User: The target is a HIT domain-containing protein from Aeromicrobium: MAVEADGLDRLWAPYRMAYVRGDEAEPGDDACPFCVMAGGGRQSELIVARGEHTFVTMNLYPYNPGHLMVLPNRHEADYTALSAEETVELAELTQRAIATIRAVSAPHGFNVGINLGGVAGGSISQHLHQHVVPRWGGDANFMTVIGRTKTLPQLIEDSAGLLREAWTAQGE

The starting design is a 68-residue minibinder: SLYSEFLQKLLEMVTENFEEIKNDEELAEEIANLYKEFVKAAKEGKKEKQEEIMKELEELWEKVKKER

Predicted complex (target, then binder):
Amino acid sequence: MAVEADGLDRLWAPYRMAYVRGDEAEPGDDACPFCVMAGGGRQSELIVARGEHTFVTMNLYPYNPGHLMVLPNRHEADYTALSAEETVELAELTQRAIATIRAVSAPHGFNVGINLGGVAGGSISQHLHQHVVPRWGGDANFMTVIGRTKTLPQLIEDSAGLLREAWTAQGE
Amino acid sequence: SLYSEFLQKLLEMVTENFEEIKNDEELAEEIANLYKEFVKAAKEGKKEKQEEIMKELEELWEKVKKER
């Protein structure tokens, strides 16, 4: 492929497949990870904010620095099946997520979107999650480098904490 | 902010030296660790530490440029 590897035109990250496949196929992990997270279980420390019907979390496998997701609490795959309350809150928390990321890192732009259905490239297609991906010019290769490091899990947790504090400050 | 300035420099460094960094696992870890320490310092509001880490990144960037 003769295309420059700037990454600005994609909503997904090829490097993610290499580290996402890890240990997620263990016995007893048939439960939806987003539902478990919403209920205060595994990985809930990545949650940046909770609304009445939705929540905001750092992506465990970020496409770029500060990659957040906004999700309904309910286990629902179909965007057209969201209630009015879910739809409005999803939009409102997305606006605040963008403002929060801007306050922290001042990205050049954003990719905001949802991969619906398994063929769209999402890894967890049964529970709707809207990506909010910060972008900078020339950012295509960043997570290819950082995403394979042993440091990444701690970096993600620390980044979630920073964004949570900034989220709280936005409400003041 | 110091955070946005650091991150932009970090992105530029990785972009300019991608081939060197992708093939040097130790260098990739060093870069990721500087980023982690910066995030921690930013979360704690420690501006002097943030500036110190910024300087460390610039020094690492110059070292990488000299070696390619």

Where does it sit?

Expert: Binder helix 1 runs past target Val104 and Ser105, then along the stretch from Trp136 to Val145. Binder helix 2 meets target Thr149 to Thr151 and the helix bearing Leu155, Asp158 and Leu162. All structures and effects on binding here come from prediction, not measurement.

User: True or false: p.Ala32His/p.Lys43Gln in the binder would favor binding over the starting design.

Expert: False; it is predicted to disfavor binding. Replacing the small alanine on helix 2, His32 hydrogen-bonds to target Thr149, Thr151 and the Ile146 backbone, but binder Glu29 loses its bonds to target Lys150 and Thr151. Gln43 trades target Gly161 and Leu162 for Asp158. The new bonds may not repay those losses.

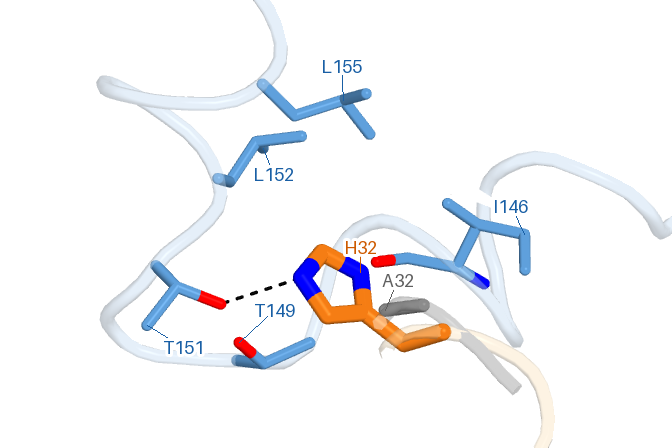
p.Ala32His near target Thr149 and Thr151, with the old side chain gray, the new one orange and target residues blue. The close-ups each come from a single predicted structure, whose polar contacts are dashed; only those that persist from model to model count as bonds in the text.

User: Does p.Tyr3Lys/p.Gln8Asn reduce affinity?

Expert: Yes, it reduces predicted affinity. Tyr3, on helix 1, lies against target Val104, Ser105 and Leu162, while Lys3 keeps only Val104. Asn8 gains a hydrogen bond to target Trp136. A charge beside nonpolar residues could be the cost, though neither mutation is tested alone.

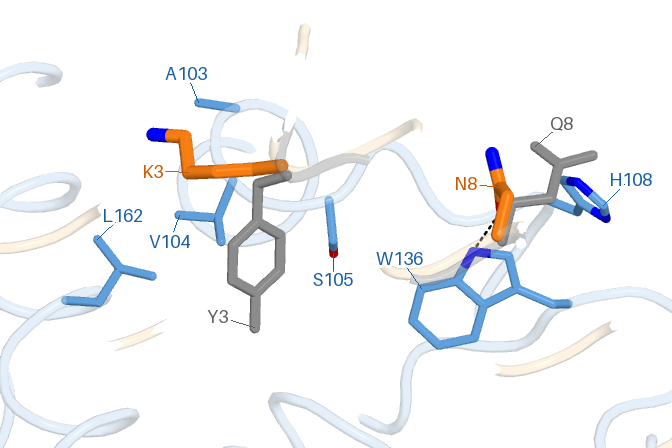
p.Tyr3Lys/p.Gln8Asn with target Val104, Ser105, Trp136 and Leu162.

User: How does p.Phe18Tyr/p.Ile31Val alter the interaction?

Expert: The modelled interaction is essentially unaltered. Tyr18 covers target Asn141, Thr144 and Val145 as phenylalanine does, so the hydroxyl seems tolerated. Either residue at binder position 31 only grazes target Ile146.

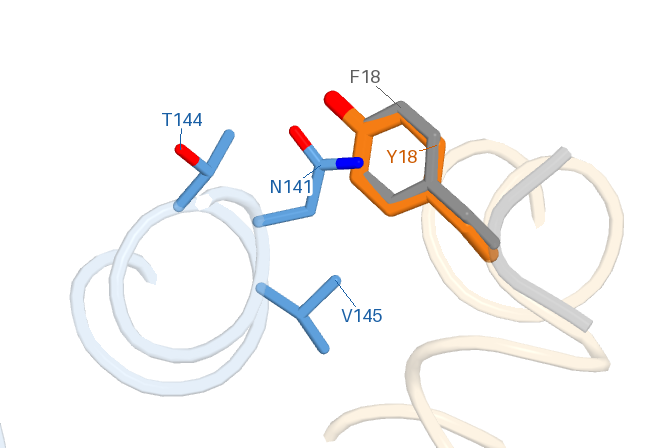
p.Phe18Tyr beside target Asn141, Thr144 and Val145.

User: Is p.Ala32Glu/p.Tyr35Lys an improvement?

Expert: No, a large predicted regression. The model cannot place this variant reliably, so its contacts are unknown. Originally, Ala32 sits against target Thr149 and Thr151, and Tyr35 against Pro65, Phe142 and Leu155. Burying charges on this largely nonpolar surface is probably costly.

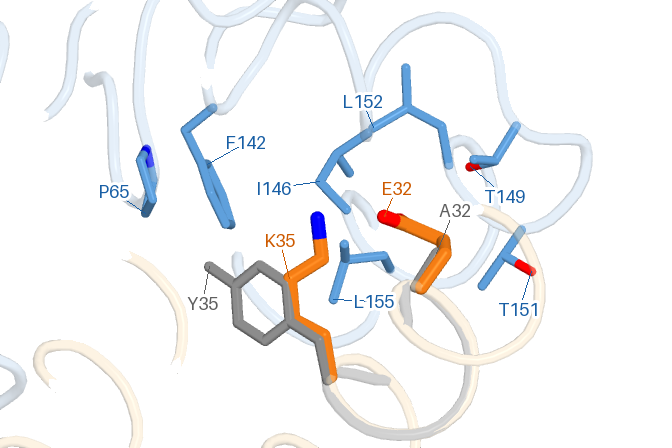
p.Ala32Glu/p.Tyr35Lys overlaid on the earlier design's pose, near target Phe142, Thr151 and Leu155.

User: How does p.Lys22Glu/p.Asn33Glu fare against the best design so far?

Expert: About equally, by prediction. Lys22 has no consistent partner, and Glu22 only brushes target Arg148. Glu33 turns a faint contact with target Thr151 into a hydrogen bond, without evident benefit.

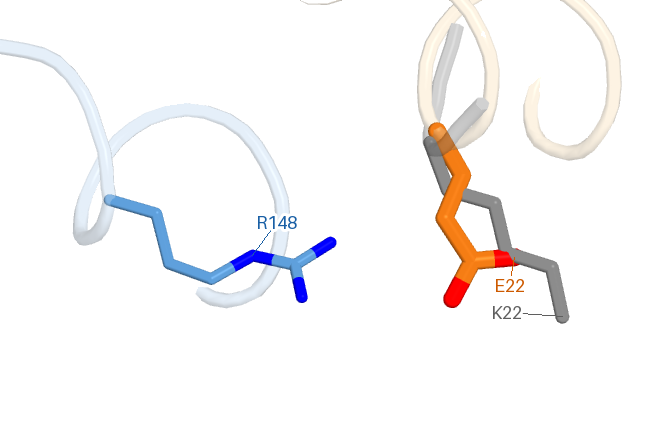
p.Lys22Glu near target Arg148.

User: Can I order p.Phe18Tyr/p.Ala28Val without losing binding?

Expert: Yes, binding is expected to hold steady. The larger Val28 rests more firmly on target Val145, while Tyr18 loses Thr144 and binder Glu29 and Ala32 lose contacts with target Thr151. These changes may cancel.

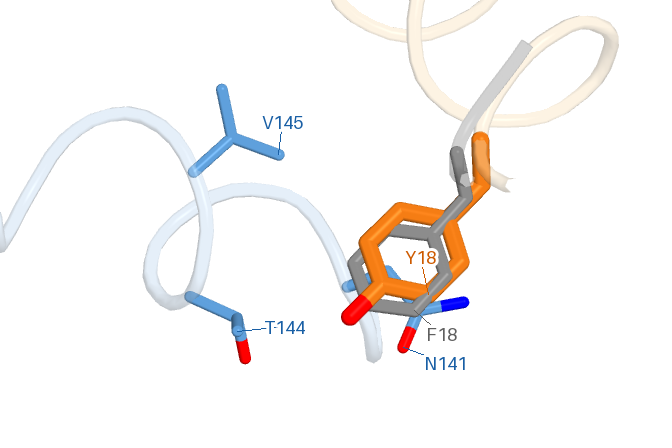
p.Phe18Tyr with target Asn141, Thr144 and Val145.

User: True or false: p.Ser4Pro/p.Leu10Phe would favor binding.

Expert: False; predicted binding is about the same. On helix 1, Pro4 adds target Ala106 to Ser105, and Phe10 adds Ile146 to Phe142. Binder Val14 loses target Phe142, so the bigger ring may just redistribute the packing.

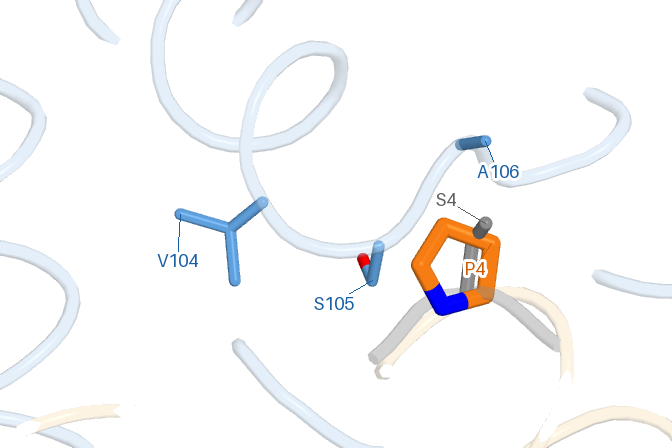
p.Ser4Pro beside target Ser105 and Ala106.

User: Does p.Phe18Asn/p.Lys36Ala reduce affinity?

Expert: No, computed affinity stays about level. Asn18 replaces the ring's packing with a hydrogen bond to target Asn141. Ala36 touches target Thr149 instead of Thr151, Gln154 and Leu155. Neither large side chain appears essential.

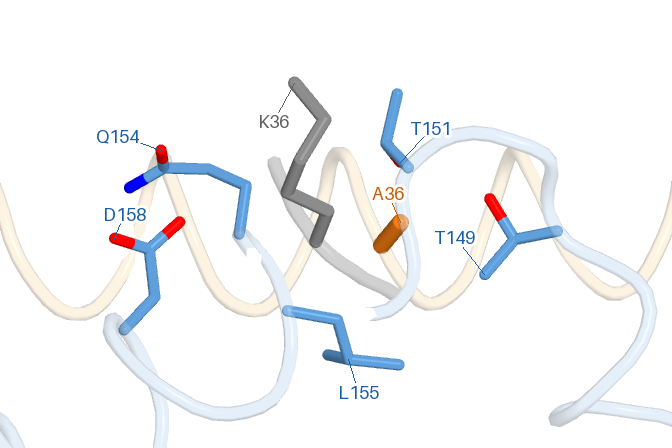
p.Lys36Ala near target Thr149, Thr151, Gln154 and Leu155.

User: What does p.Leu11Ile/p.Ala28Glu do to the interaction?

Expert: It leaves the predicted interaction much as it is. Ile11 keeps leucine's partners, target Trp136, Asp139 and Phe142. Glu28 forms a salt bridge with target Arg148, perhaps too exposed to water to add much.

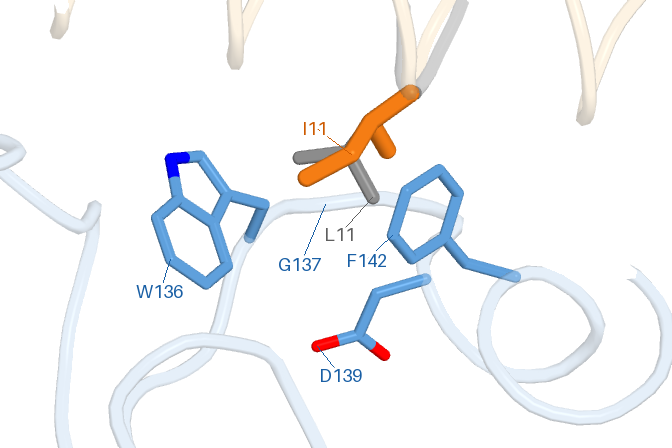
p.Leu11Ile among target Trp136, Asp139 and Phe142.

User: Does p.Phe18Leu/p.Lys36Asn improve binding?

Expert: No, the model indicates a regression. Leu18 retains only target Asn141. Asn36 hydrogen-bonds to target Thr149 and Thr151, while binder Glu29 loses Thr149 and its bond to the Lys150 backbone. The variant with Asn18 and Ala36 holds level despite similar trimming, so disturbing Glu29 is a plausible cause.

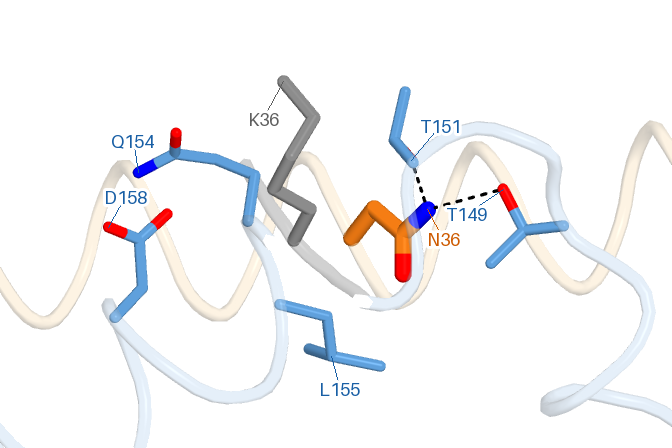
p.Lys36Asn near target Thr149, Thr151 and Leu155.

User: How does p.Leu11Ile/p.Val39Leu compare?

Expert: It fares better in the prediction and becomes the best design so far. Ile11 again keeps the same partners. Leu39, on helix 2, holds target Leu155 and Asp158 but leaves Leu162. Hydrogen bonds appear from binder Ser1 to the target Val104 backbone and from binder Asn33 to target Thr151. The longer leucine may seat the helices better, but its effect is not isolated.

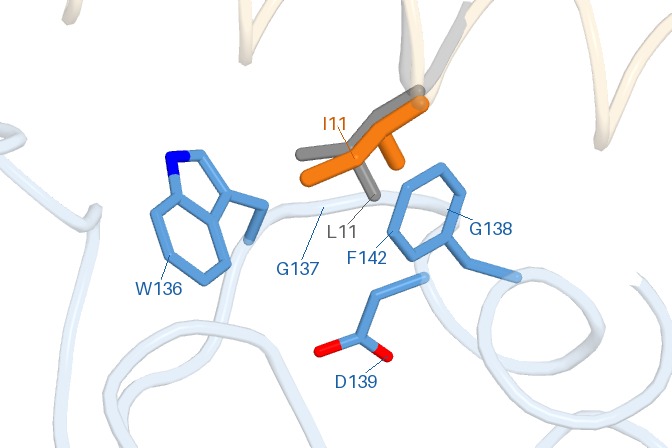
p.Leu11Ile with target Trp136, Asp139 and Phe142.

User: Can I add p.Tyr3Leu/p.Asn33His without losing binding?

Expert: Yes, predicted binding holds. Leu3 keeps only target Val104, His33 gives up the bond to target Thr151, and binder Leu39 now reaches target Leu162. Lys3 loses the same contacts, so nonpolar character may matter more here than the ring.

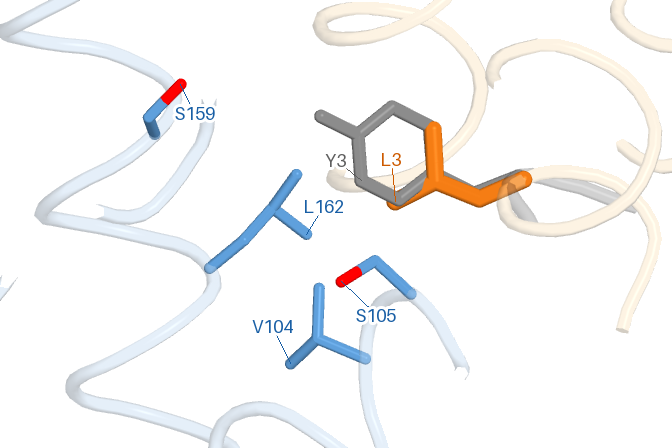
p.Tyr3Leu near target Val104, Ser105 and Leu162.

User: True or false: p.Ser4Val/p.Ile11Gln would favor binding.

Expert: False; the model says it would disfavor binding. Val4 adds target Ala106, but binder Ser1 loses its bond to target Val104. Gln11 drops target Asp139 and sets a polar amide against Trp136 and Phe142, which probably prefer a hydrocarbon neighbor.

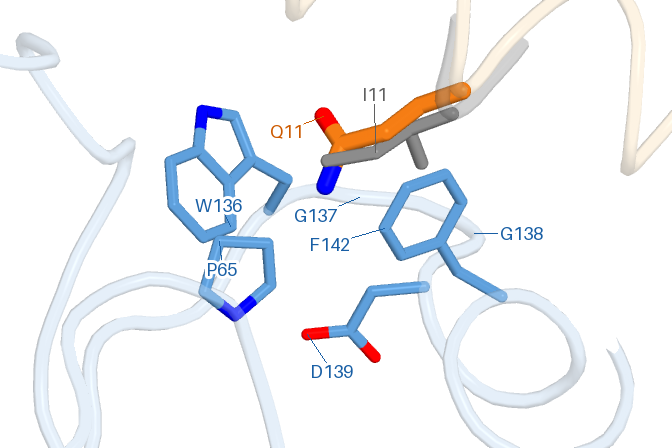
p.Ile11Gln among target Trp136, Asp139 and Phe142.

User: Does p.Ser1Asn/p.Lys43Arg reduce affinity?

Expert: No, it raises predicted affinity, and both mutations carry forward. At the N-terminus, Asn1 bonds to the backbone of target Ala103 as well as Val104. Arg43 keeps lysine's salt bridge to target Asp158 and adds one to Glu165, along with contact at Gly161. Arginine's broad charged group suits these acids, though either mutation could drive the gain.

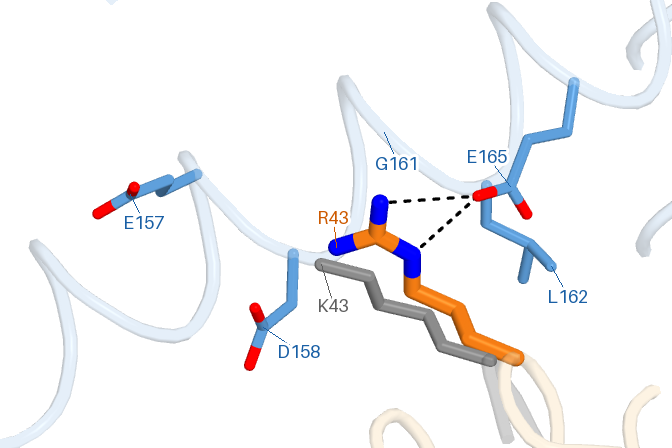
p.Lys43Arg with target Asp158, Gly161, Leu162 and Glu165.

User: How does p.Ser4Met/p.Tyr35Arg change the interaction?

Expert: The modelled interaction is greatly diminished. Met4 adds target Ala106. Arg35 keeps target Leu155 and touches Pro65 but loses Phe142. Binder Ile11 loses target Asp139, and binder Thr15 its bond to the Gly138 backbone. As with Lys35, a charge in this nonpolar patch is the likely culprit.

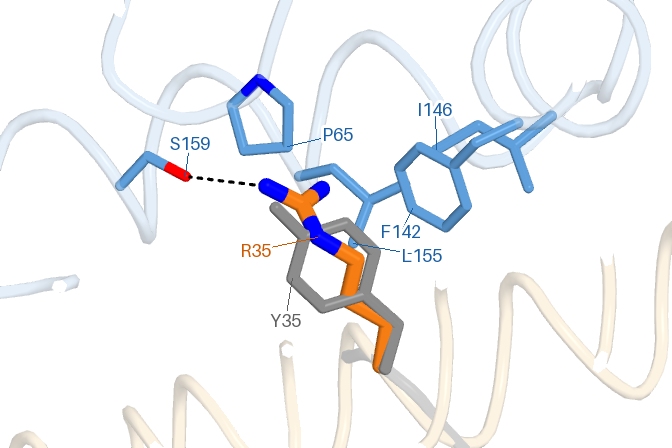
p.Tyr35Arg near target Pro65, Phe142 and Leu155.

User: Is p.Ser4Gly/p.Tyr35Phe an improvement?

Expert: No; predicted binding is neither better nor worse. Gly4 only skims target Ser105, where serine rests. Phe35 keeps target Phe142 and Leu155 and adds Pro65, suggesting that the ring matters and the hydroxyl is dispensable.

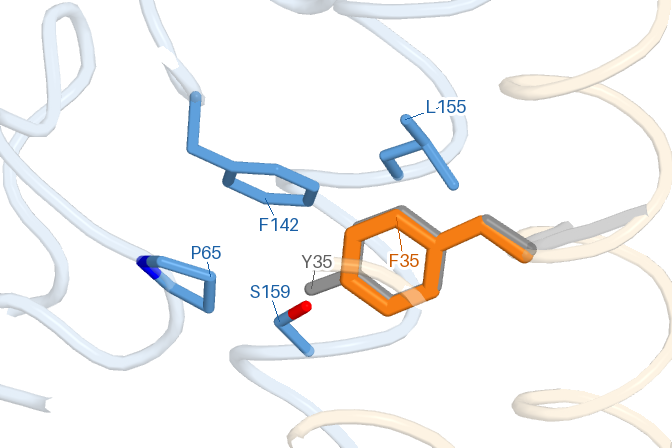
p.Tyr35Phe among target Pro65, Phe142 and Leu155.

User: How does p.Ile11Glu/p.Val14Thr fare?

Expert: Worse, by prediction. Glu11 leaves target Trp136 and hydrogen-bonds to the backbone of Ala140, Asn141 and Phe142. Thr14 keeps target Phe142 and Val145 and adds Asn141, while binder Thr15 loses its bond to target Gly138. Polar groups here probably pay more to shed water than the new bonds return.

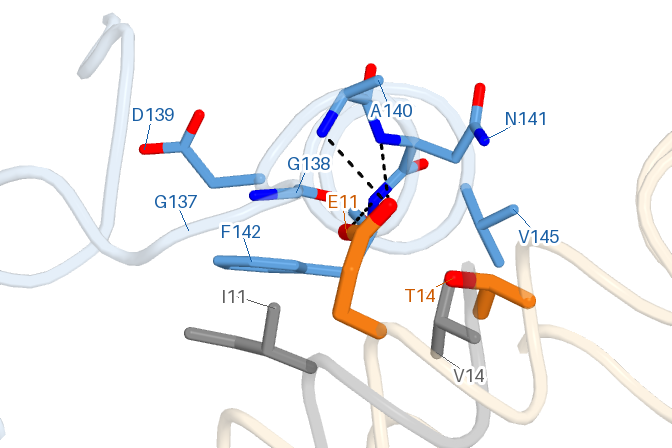
p.Ile11Glu/p.Val14Thr beside target Asp139, Asn141, Phe142 and Val145.

User: Which design is best overall?

Expert: The one carrying p.Ser1Asn/p.Leu11Ile/p.Val39Leu/p.Lys43Arg, with a confidently modelled interface and better predicted binding than the start: NLYSEFLQKLIEMVTENFEEIKNDEELAEEIANLYKEFLKAAREGKKEKQEEIMKELEELWEKVKKER

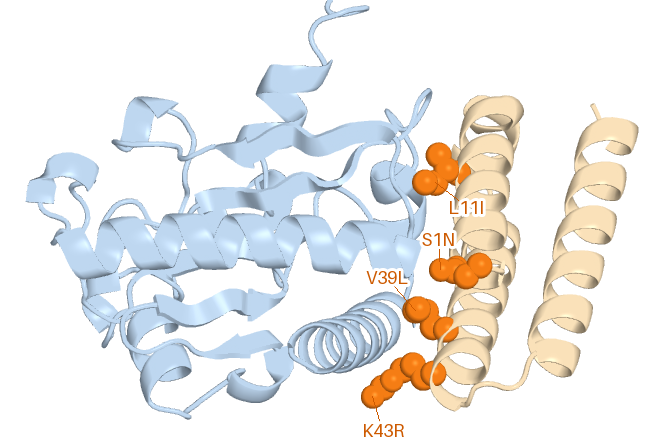
The final complex, with the target pale blue, the binder pale orange and side chains that differ from the start as orange spheres.

User: What does this target want from a binder?

Expert: The predictions favor a nonpolar core around target Trp136, Phe142, Val145 and Leu155: an aromatic ring at binder position 35, isoleucine or leucine at 11, and hydrophobic residues at 7, 10 and 14. They also favor Leu39 against target Leu155, Asn1 bonding to the target backbone, and Arg43 reaching target Asp158 and Glu165. Binder position 18 accepts several side chains.

Because the mutations come in pairs, individual roles remain inferences. The predictions argue against charge at binder positions 35 and perhaps 3, polar residues at 11, and changes at 32 or 36 that cost Glu29 its hydrogen bond to the target Lys150 backbone.